Mutating an antibody Fv against a Dyadobacter HTH luxR-type domain-containing protein

Target sequence: MSENSLLTFLDNNNSWQDLAQLLRLTKREWEVVVLLSRGLGTSDIATIICVEPKSVDNYRCKIAGKLKLKGRNKLFFYCLYNRDMLEQIYRQLLSI

Starting Fv, numbered sequentially along each chain: VH: EVQLLESGGGLVQPGGSLRLSCAASGITSDNLTFMYWVRQAPGKGLEWIGSILDSPNDFTYYADSAKGRFTISRDNSKNTLYLQMNSLRAEDTAVYYCARLQLGTTESEYLWGQGTLVTVSS VL: DIQMTQSPSSLSASVGDRVTITCQASESDDWGSLAWYQQKPGKAPKLLIYRASTLQSGVPSRFSGSGSGTDFTLTISSLQPEDFATYYCQQFNIERDFTYTFGGGTKVEIK

This is the structural model for those sequences.
Amino acid sequence: MSENSLLTFLDNNNSWQDLAQLLRLTKREWEVVVLLSRGLGTSDIATIICVEPKSVDNYRCKIAGKLKLKGRNKLFFYCLYNRDMLEQIYRQLLSI
Amino acid sequence: EVQLLESGGGLVQPGGSLRLSCAASGITSDNLTFMYWVRQAPGKGLEWIGSILDSPNDFTYYADSAKGRFTISRDNSKNTLYLQMNSLRAEDTAVYYCARLQLGTTESEYLWGQGTLVTVSS
Amino acid sequence: DIQMTQSPSSLSASVGDRVTITCQASESDDWGSLAWYQQKPGKAPKLLIYRASTLQSGVPSRFSGSGSGTDFTLTISSLQPEDFATYYCQQFNIERDFTYTFGGGTKVEIK
């Protein structure tokens, strides 16, 4: 029983350029990305990371800018569709 | 067993160029891997020069001291890392180390080579 | 650029002494990616501690790391003859293009 490798996913989905941009996110921004990938909205995320909802909206704006995902709900759907990739990258970054 | 081995050091005149190599044997990974160059001038501390993310496009990052003069690259097989050094100056005299950071799911792996000496002198 | 200030620059100690070395970063790294290295003359640096406090495999338990944010400490609880070396802290800053910033080093000499 094996999981798909992160590297295989990046190759198969031509996502290496996304990785370059994702690696510029702060740890706080990554926490928001991972929670978005799990389907959580701004108010739930704010509760989990113990900040005001406005702060989460600010994080989402910054992330969307860095990832060039401008538009209504583009960041949210990006995170949902790429959940497994995003969680694997985050887990590896935490290992440093 | 994974091992890093630097080569290509030597004596070079100011203004000259030199290419260092780092041979990496036994590298296989399903995880994100960074390689980097660090130098150490005689009697001085360690100085990061630049990094490369192991990927089809080989994303590179450089310290301010290296930008414009040094270039990190790899061969087509991805088994050899290069440091191209141009417009060399006396202050570039140092032992140059190749190093690897391989990320994991619970812990990362750090590996260093033995170093190769570059001397920039008339 | 990030600066790492390491103290002291050198110290003299006897076998059995408790040795404490400090490192201060000019900016915090939220990932906690601070490492400690040991280097002996003519040798490559050897990793001792990563993630501020995690002991690398094969490193004796007399070495320990602590701290967070900008202030970090390496402690050798009972100095041994093989511990006379130069020690470096290093911050791996993910958010700044995986930059590696080293402290100036601490030389530990036999008294």

All structures and binding outcomes here are computed predictions, not measurements.

The first variant carries heavy N31G, in CDR-H1, where the asparagine rests against target Q92 and hydrogen-bonds to it. Predicted binding resembles that of the starting design, which remains the running best. Glycine only grazes target L7 and Q92, so the hydrogen bond seems dispensable.

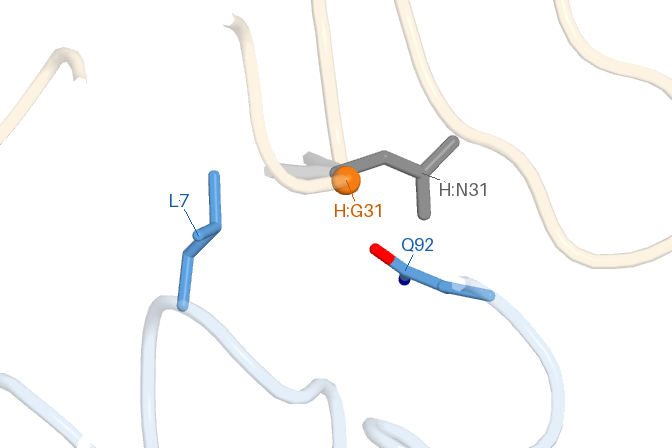
Heavy N31G near target L7 and Q92, with the old side chain in gray, the new in orange and target residues in blue. In every panel, a dashed line is a polar contact in that particular model; the text goes by what most predictions agree on, which may be fewer bonds.

Heavy Y110F removes the hydroxyl from a CDR-H3 tyrosine that just brushes target I96. Its modelled binding is probably indistinguishable from that of the running best, and it is set aside. Phenylalanine makes no consistent contact, suggesting a peripheral position.

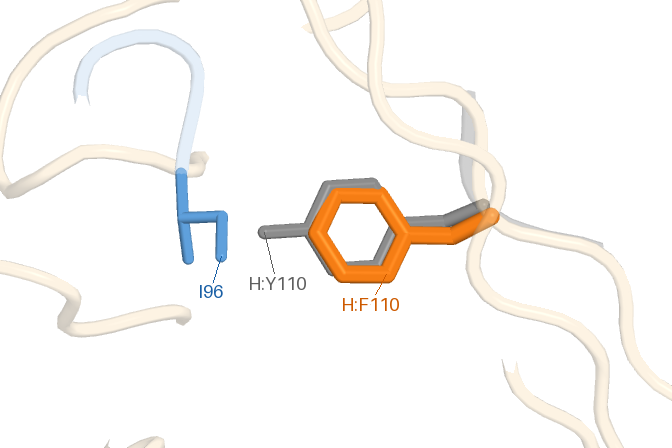
Heavy Y110F with target I96.

Light F98L replaces a CDR-L3 phenylalanine lying against target L23. Predicted binding strength grows sharply, and this variant becomes the running best. Leucine itself hardly reaches target L23, but heavy L53 now meets that residue. The smaller, still hydrophobic side chain may let both chains settle more closely around this patch.

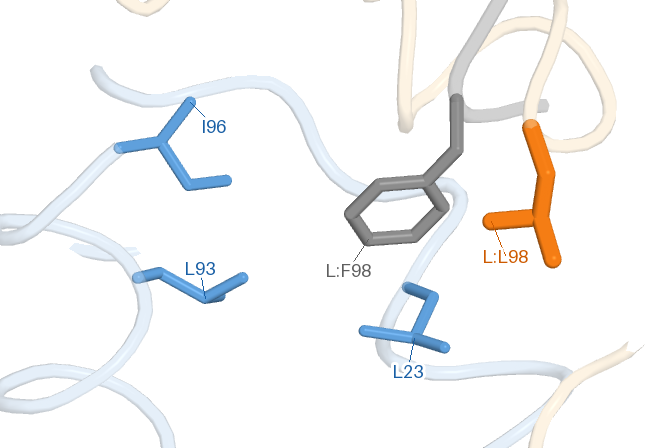
Light F98L with target L23, L93 and I96.

Next come heavy L103Q and light F92M together. Heavy L103, in CDR-H3, contacts target Q92, L93 and I96, and light F92, in CDR-L3, also touches target I96. The flag here is a large predicted affinity loss, so neither is kept. The variant cannot be placed reliably on the target. Disturbing the hydrophobic surroundings of target I96 is a plausible cause, but the two mutations cannot be separated.

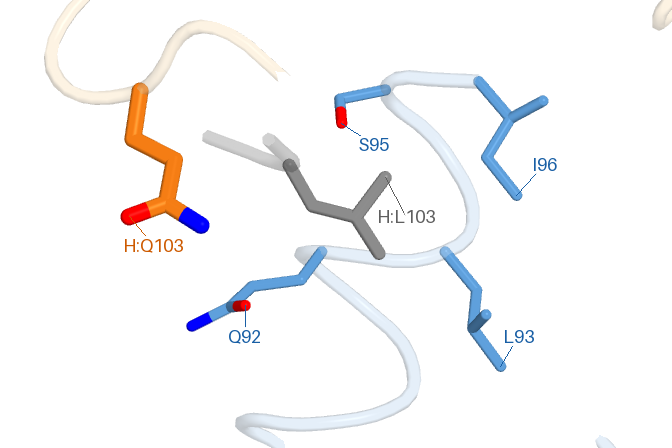
Heavy L103Q, overlaid on the earlier design's pose, with target Q92, L93, S95 and I96.

Heavy L103F changes the same leucine, paired with light D30Y in CDR-L1, where the aspartate touches target T26 and K27 and hydrogen-bonds to the latter's backbone. The variant shows far poorer predicted binding and is dropped. Again no dependable complex emerges. Either new ring could crowd the interface.

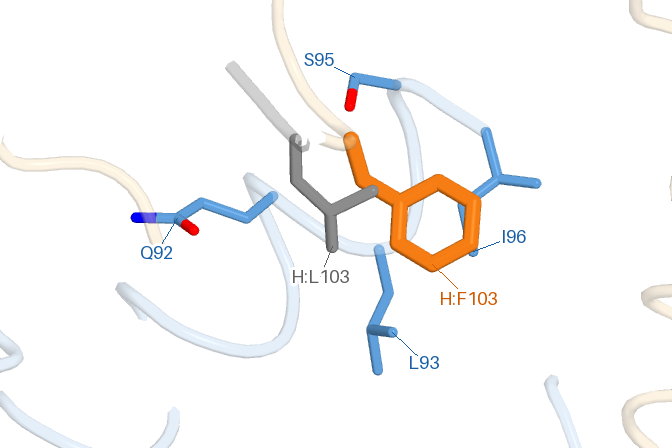
Heavy L103F, overlaid on the earlier design's pose, with target Q92, L93, S95 and I96.

Heavy L103F is then tried alone, replacing the leucine beside target Q92, L93 and I96. Predicted binding trails that of the running best by a wide margin, so leucine stays. Phenylalanine reaches the same residues, but heavy L53 leaves target L19 and L23, and light E95 trades target R24 for T26. Light W31 also gains target T26, and light I94 gains target L93. The site seems to suit leucine's shape, with a ring nudging the rest of the interface out of place.

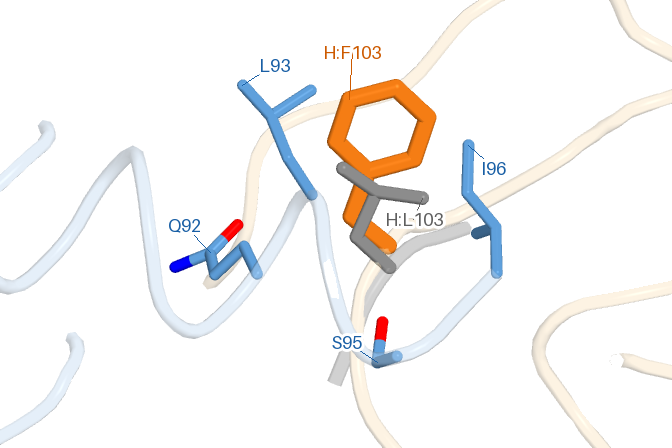
Heavy L103F with target Q92, L93, S95 and I96.

Light D30S shortens and neutralizes the aspartate that sits against target T26 and K27. Binding is predicted to be tighter, and this variant becomes the running best. Serine keeps the contact with target T26 and the hydrogen bond to the K27 backbone, while no longer pressing against K27. A small neutral group may make that bond without the cost of stripping water from a carboxylate.

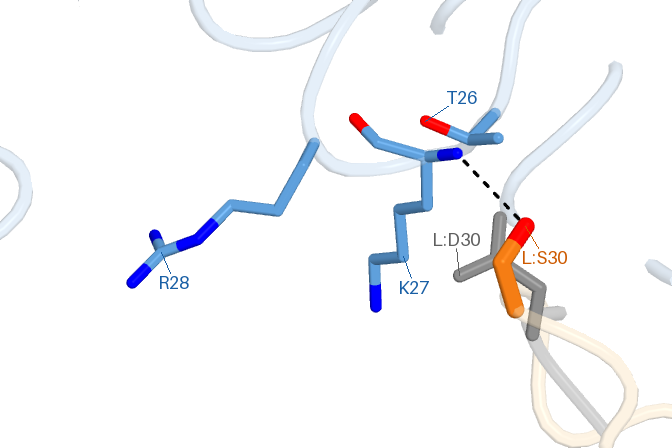
Light D30S with target T26, K27 and R28.

Heavy N31G returns alongside heavy S108P. The asparagine hydrogen-bonds to target Q92, and the CDR-H3 serine touches target S95 and bonds to its backbone. Predicted binding strength grows, and both mutations enter the running best. Proline still lies against target S95, but both hydrogen bonds go, as do the heavy G104 backbone bond to target S95 and the heavy L103 contact with target L93. These losses do not explain a gain. Proline may stiffen the loop favorably, and N31G was neutral earlier, but S108P is never tested alone.

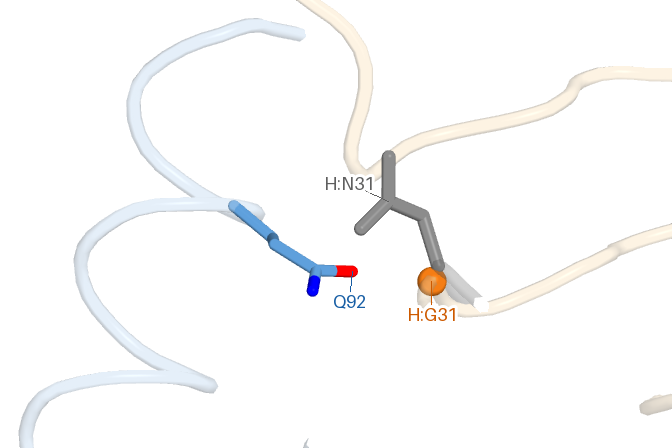
Heavy N31G with target Q92.

Heavy D30N removes the charge from a CDR-H1 residue touching target S5. The prediction flags no clear change in affinity, and it is not kept. Asparagine skims target E3, N4 and L7, heavy T105 gains a backbone hydrogen bond to target E3, and heavy L103 regains target L93. Meanwhile light W31 loses its contact with target I96, and light S33 its hydrogen bond there. The gains and losses may cancel.

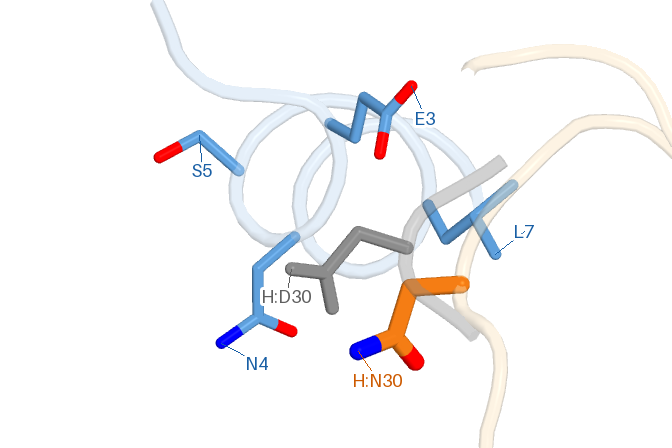
Heavy D30N with target E3, N4, S5 and L7.

Light T99A trims a CDR-L3 threonine that has no lasting contact with the target. The variant shows unchanged predicted binding and is set aside. Alanine makes no regular contact either, which probably explains the indifference.

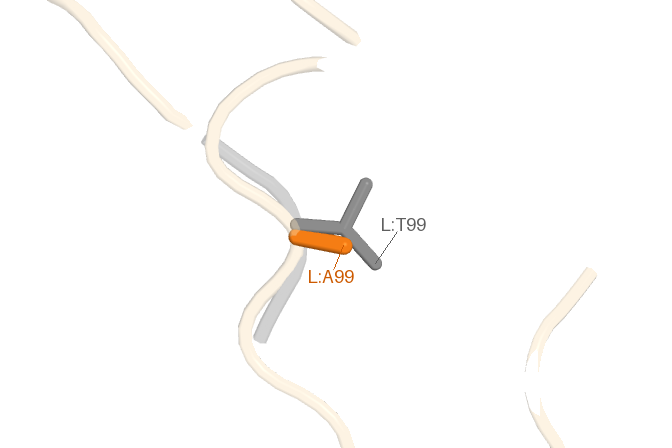
Light T99A, with no target residue near enough to draw.

Heavy D54L puts a hydrophobic side chain in CDR-H2, where the aspartate grazes target W16. Predicted binding resembles that of the running best, which stands. Leucine makes no more of the tryptophan than aspartate did. Heavy L53 also loses target L23 at no evident cost, so that contact alone is unlikely to explain the earlier gain from light F98L.

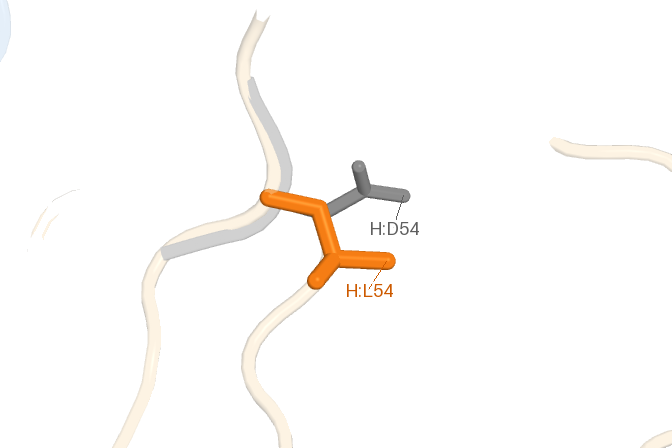
Heavy D54L, with no target residue near enough to draw.

Light S30E and light G32D add two acids to CDR-L1. The serine touches target T26 and bonds to the K27 backbone, while the glycine brushes target I96. Modelled binding is probably looser, and both are dropped. Glutamate hydrogen-bonds to target T26 and the backbones of K27 and R28, and light E95 gains target T26, but the aspartate finds no regular partner. Desolvating the charges or losing glycine's flexibility may outweigh the added bonds, though neither mutation is isolated.

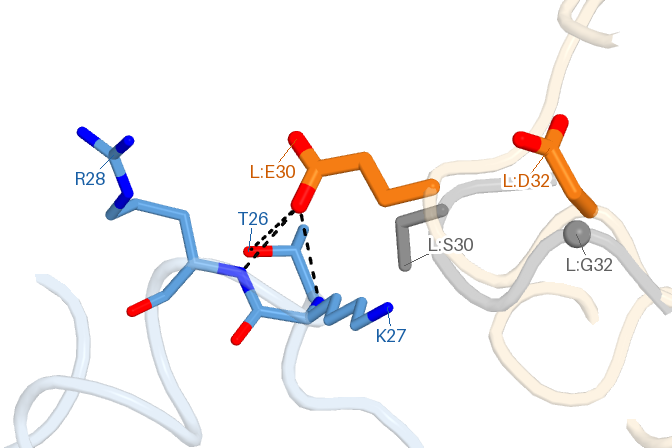
Light S30E and G32D with target T26, K27 and R28.

Light R51W replaces a CDR-L2 arginine that lies along target S95 and I96 and hydrogen-bonds to the S95 backbone. Predicted binding strength shrinks sharply, so arginine stays. Tryptophan finds no lasting contact and the Fv shifts, with heavy F34 losing target L23 and light W31 and S33 losing target I96. Arginine's long, positive, hydrogen-bonding side chain probably suits the target's C-terminal end in a way a rigid ring cannot.

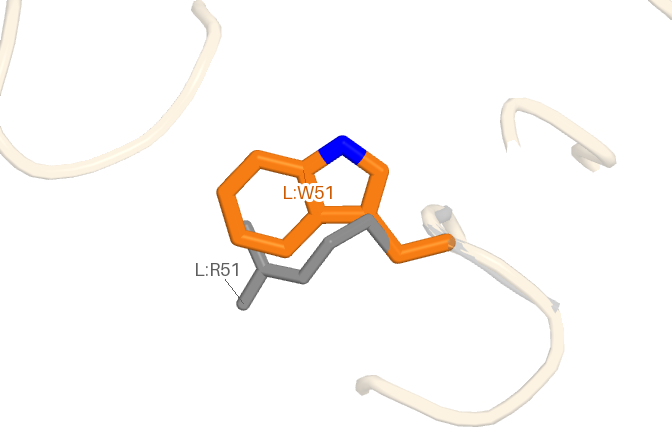
Light R51W, with the old binder overlaid on the new pose and no target residue near enough to draw.

Light W31Q comes with light I94V. The CDR-L1 tryptophan spans target K27, W30, Y90, L93, L94 and I96, and the CDR-L3 isoleucine touches target L23 and I96. The flag is a large predicted affinity loss, and the pair is dropped. Neither new residue holds a contact, and light S30 loses target T26 and K27. Giving up so much hydrophobic surface is the likely cause, although each mutation's share is unknown.

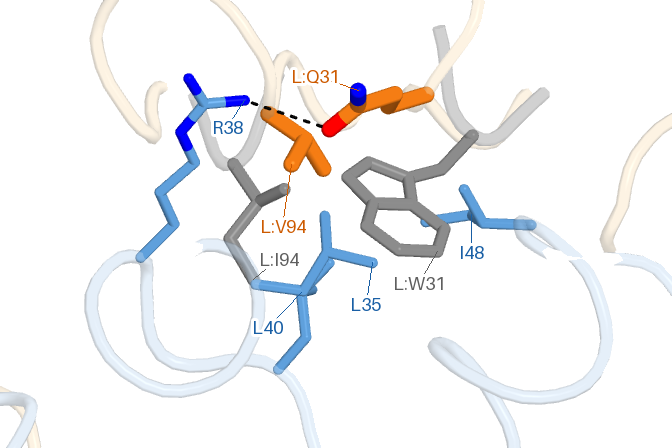
Light W31Q and I94V, with the old binder overlaid on the new pose, and target L35, R38, L40 and I48.

Light D97Y replaces the CDR-L3 aspartate that forms a salt bridge with target R24. The variant shows essentially unchanged predicted binding and is not kept. Tyrosine lies against the arginine and hydrogen-bonds to it, apparently making up for the lost charge pair.

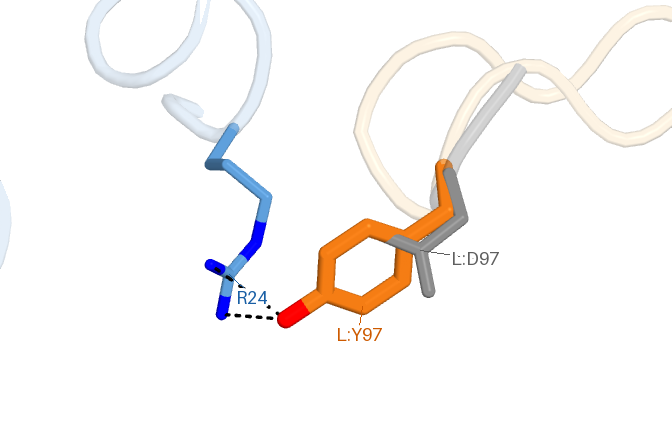
Light D97Y with target R24.

Heavy S55W enlarges a CDR-H2 serine that rests on target W16. Predicted binding trails that of the running best, so serine stays. The new tryptophan loses target W16 and only skims L7, although heavy L32 gains contact with target Q92. There is probably too little room for a large ring where serine fits.

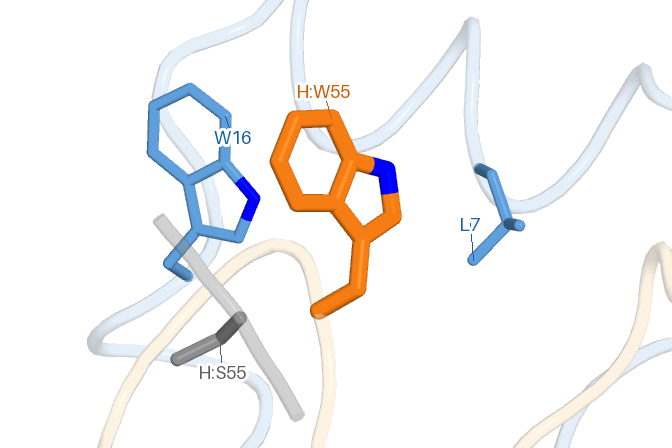
Heavy S55W with target L7 and W16.

Heavy L103Y is paired with light S30K. The leucine contacts target Q92 and I96, and the serine touches target T26 and bonds to the K27 backbone. Binding is predicted to be much looser, and neither is kept. No trustworthy placement is found. The result echoes the phenylalanine at heavy 103, but lysine near target K27 and R28 could also add repulsion.

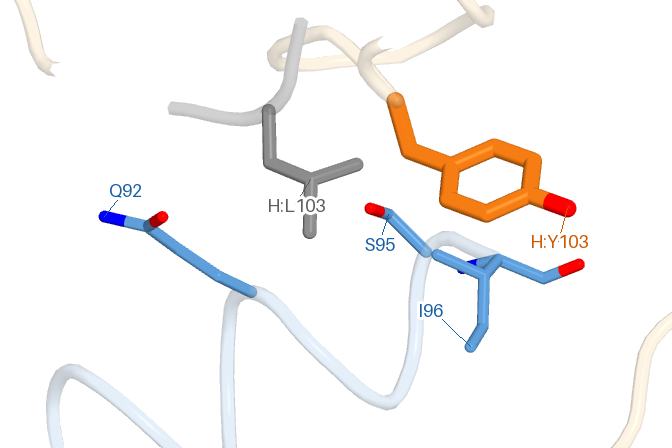
Heavy L103Y, overlaid on the earlier design's pose, with target Q92, S95 and I96.

Light W31G removes the side chain that covers target K27, W30, Y90, L93, L94 and I96. Predicted binding strength shrinks sharply, and tryptophan stays. The modelled complex is too uncertain to give contacts. This single mutation supports reading the tryptophan as a hydrophobic anchor, though glycine may also loosen the loop.

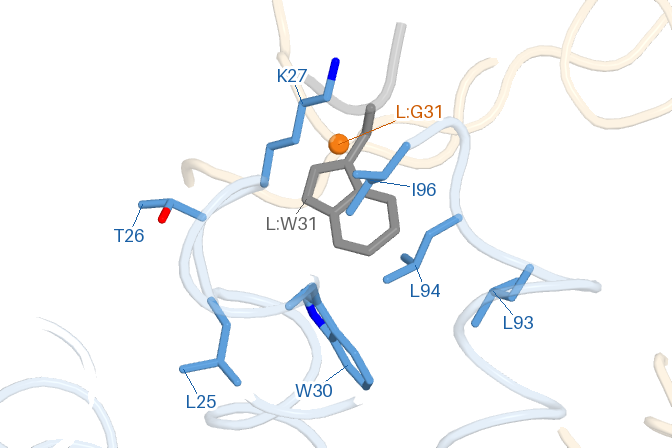
Light W31G with target L25, T26, K27, W30, L93, L94 and I96.

The best design overall carries heavy N31G and S108P with light D30S and F98L. It is predicted to bind far better than the start, through a confidently modelled interface.

Final sequence: VH: EVQLLESGGGLVQPGGSLRLSCAASGITSDGLTFMYWVRQAPGKGLEWIGSILDSPNDFTYYADSAKGRFTISRDNSKNTLYLQMNSLRAEDTAVYYCARLQLGTTEPEYLWGQGTLVTVSS VL: DIQMTQSPSSLSASVGDRVTITCQASESDSWGSLAWYQQKPGKAPKLLIYRASTLQSGVPSRFSGSGSGTDFTLTISSLQPEDFATYYCQQFNIERDLTYTFGGGTKVEIK

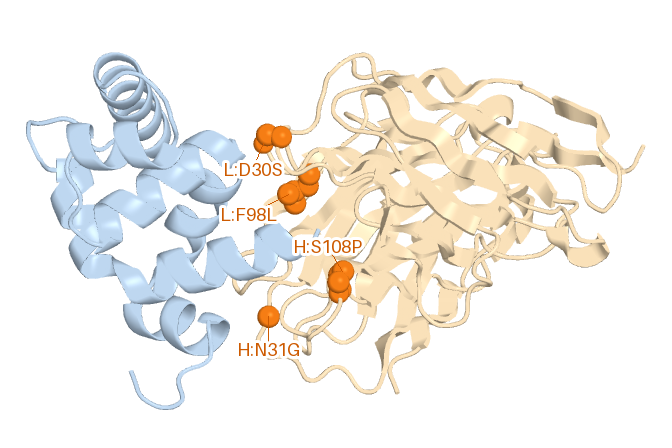
The final complex, with the target in pale blue, the binder in pale orange and side chains that differ from the start as orange spheres.

Against this target, the predictions favor well-fitted hydrophobic side chains around the C-terminal end. That means tryptophan at light 31 across target W30, Y90, L93 and L94, leucine at heavy 103 beside target Q92 and I96, and arginine at light 51 to reach the target S95 backbone. Heavy L32, F34, L53, P56 and F59 cover the neighboring surface formed by target L6, W16, L19, A20 and L23, though they are not tested by mutation.

Elsewhere the predictions favor modest size: leucine over phenylalanine at light 98, serine at light 30 beside target T26 and K27, serine at heavy 55 against target W16, and glycine at heavy 31 together with proline at heavy 108. Target R24 accepts either aspartate or tyrosine at light 97. The predictions argue against aromatic rings at heavy 103, tryptophan at heavy 55 or light 51, shrinking light W31, and adding acids at light 30 and 32 together, even when new hydrogen bonds result.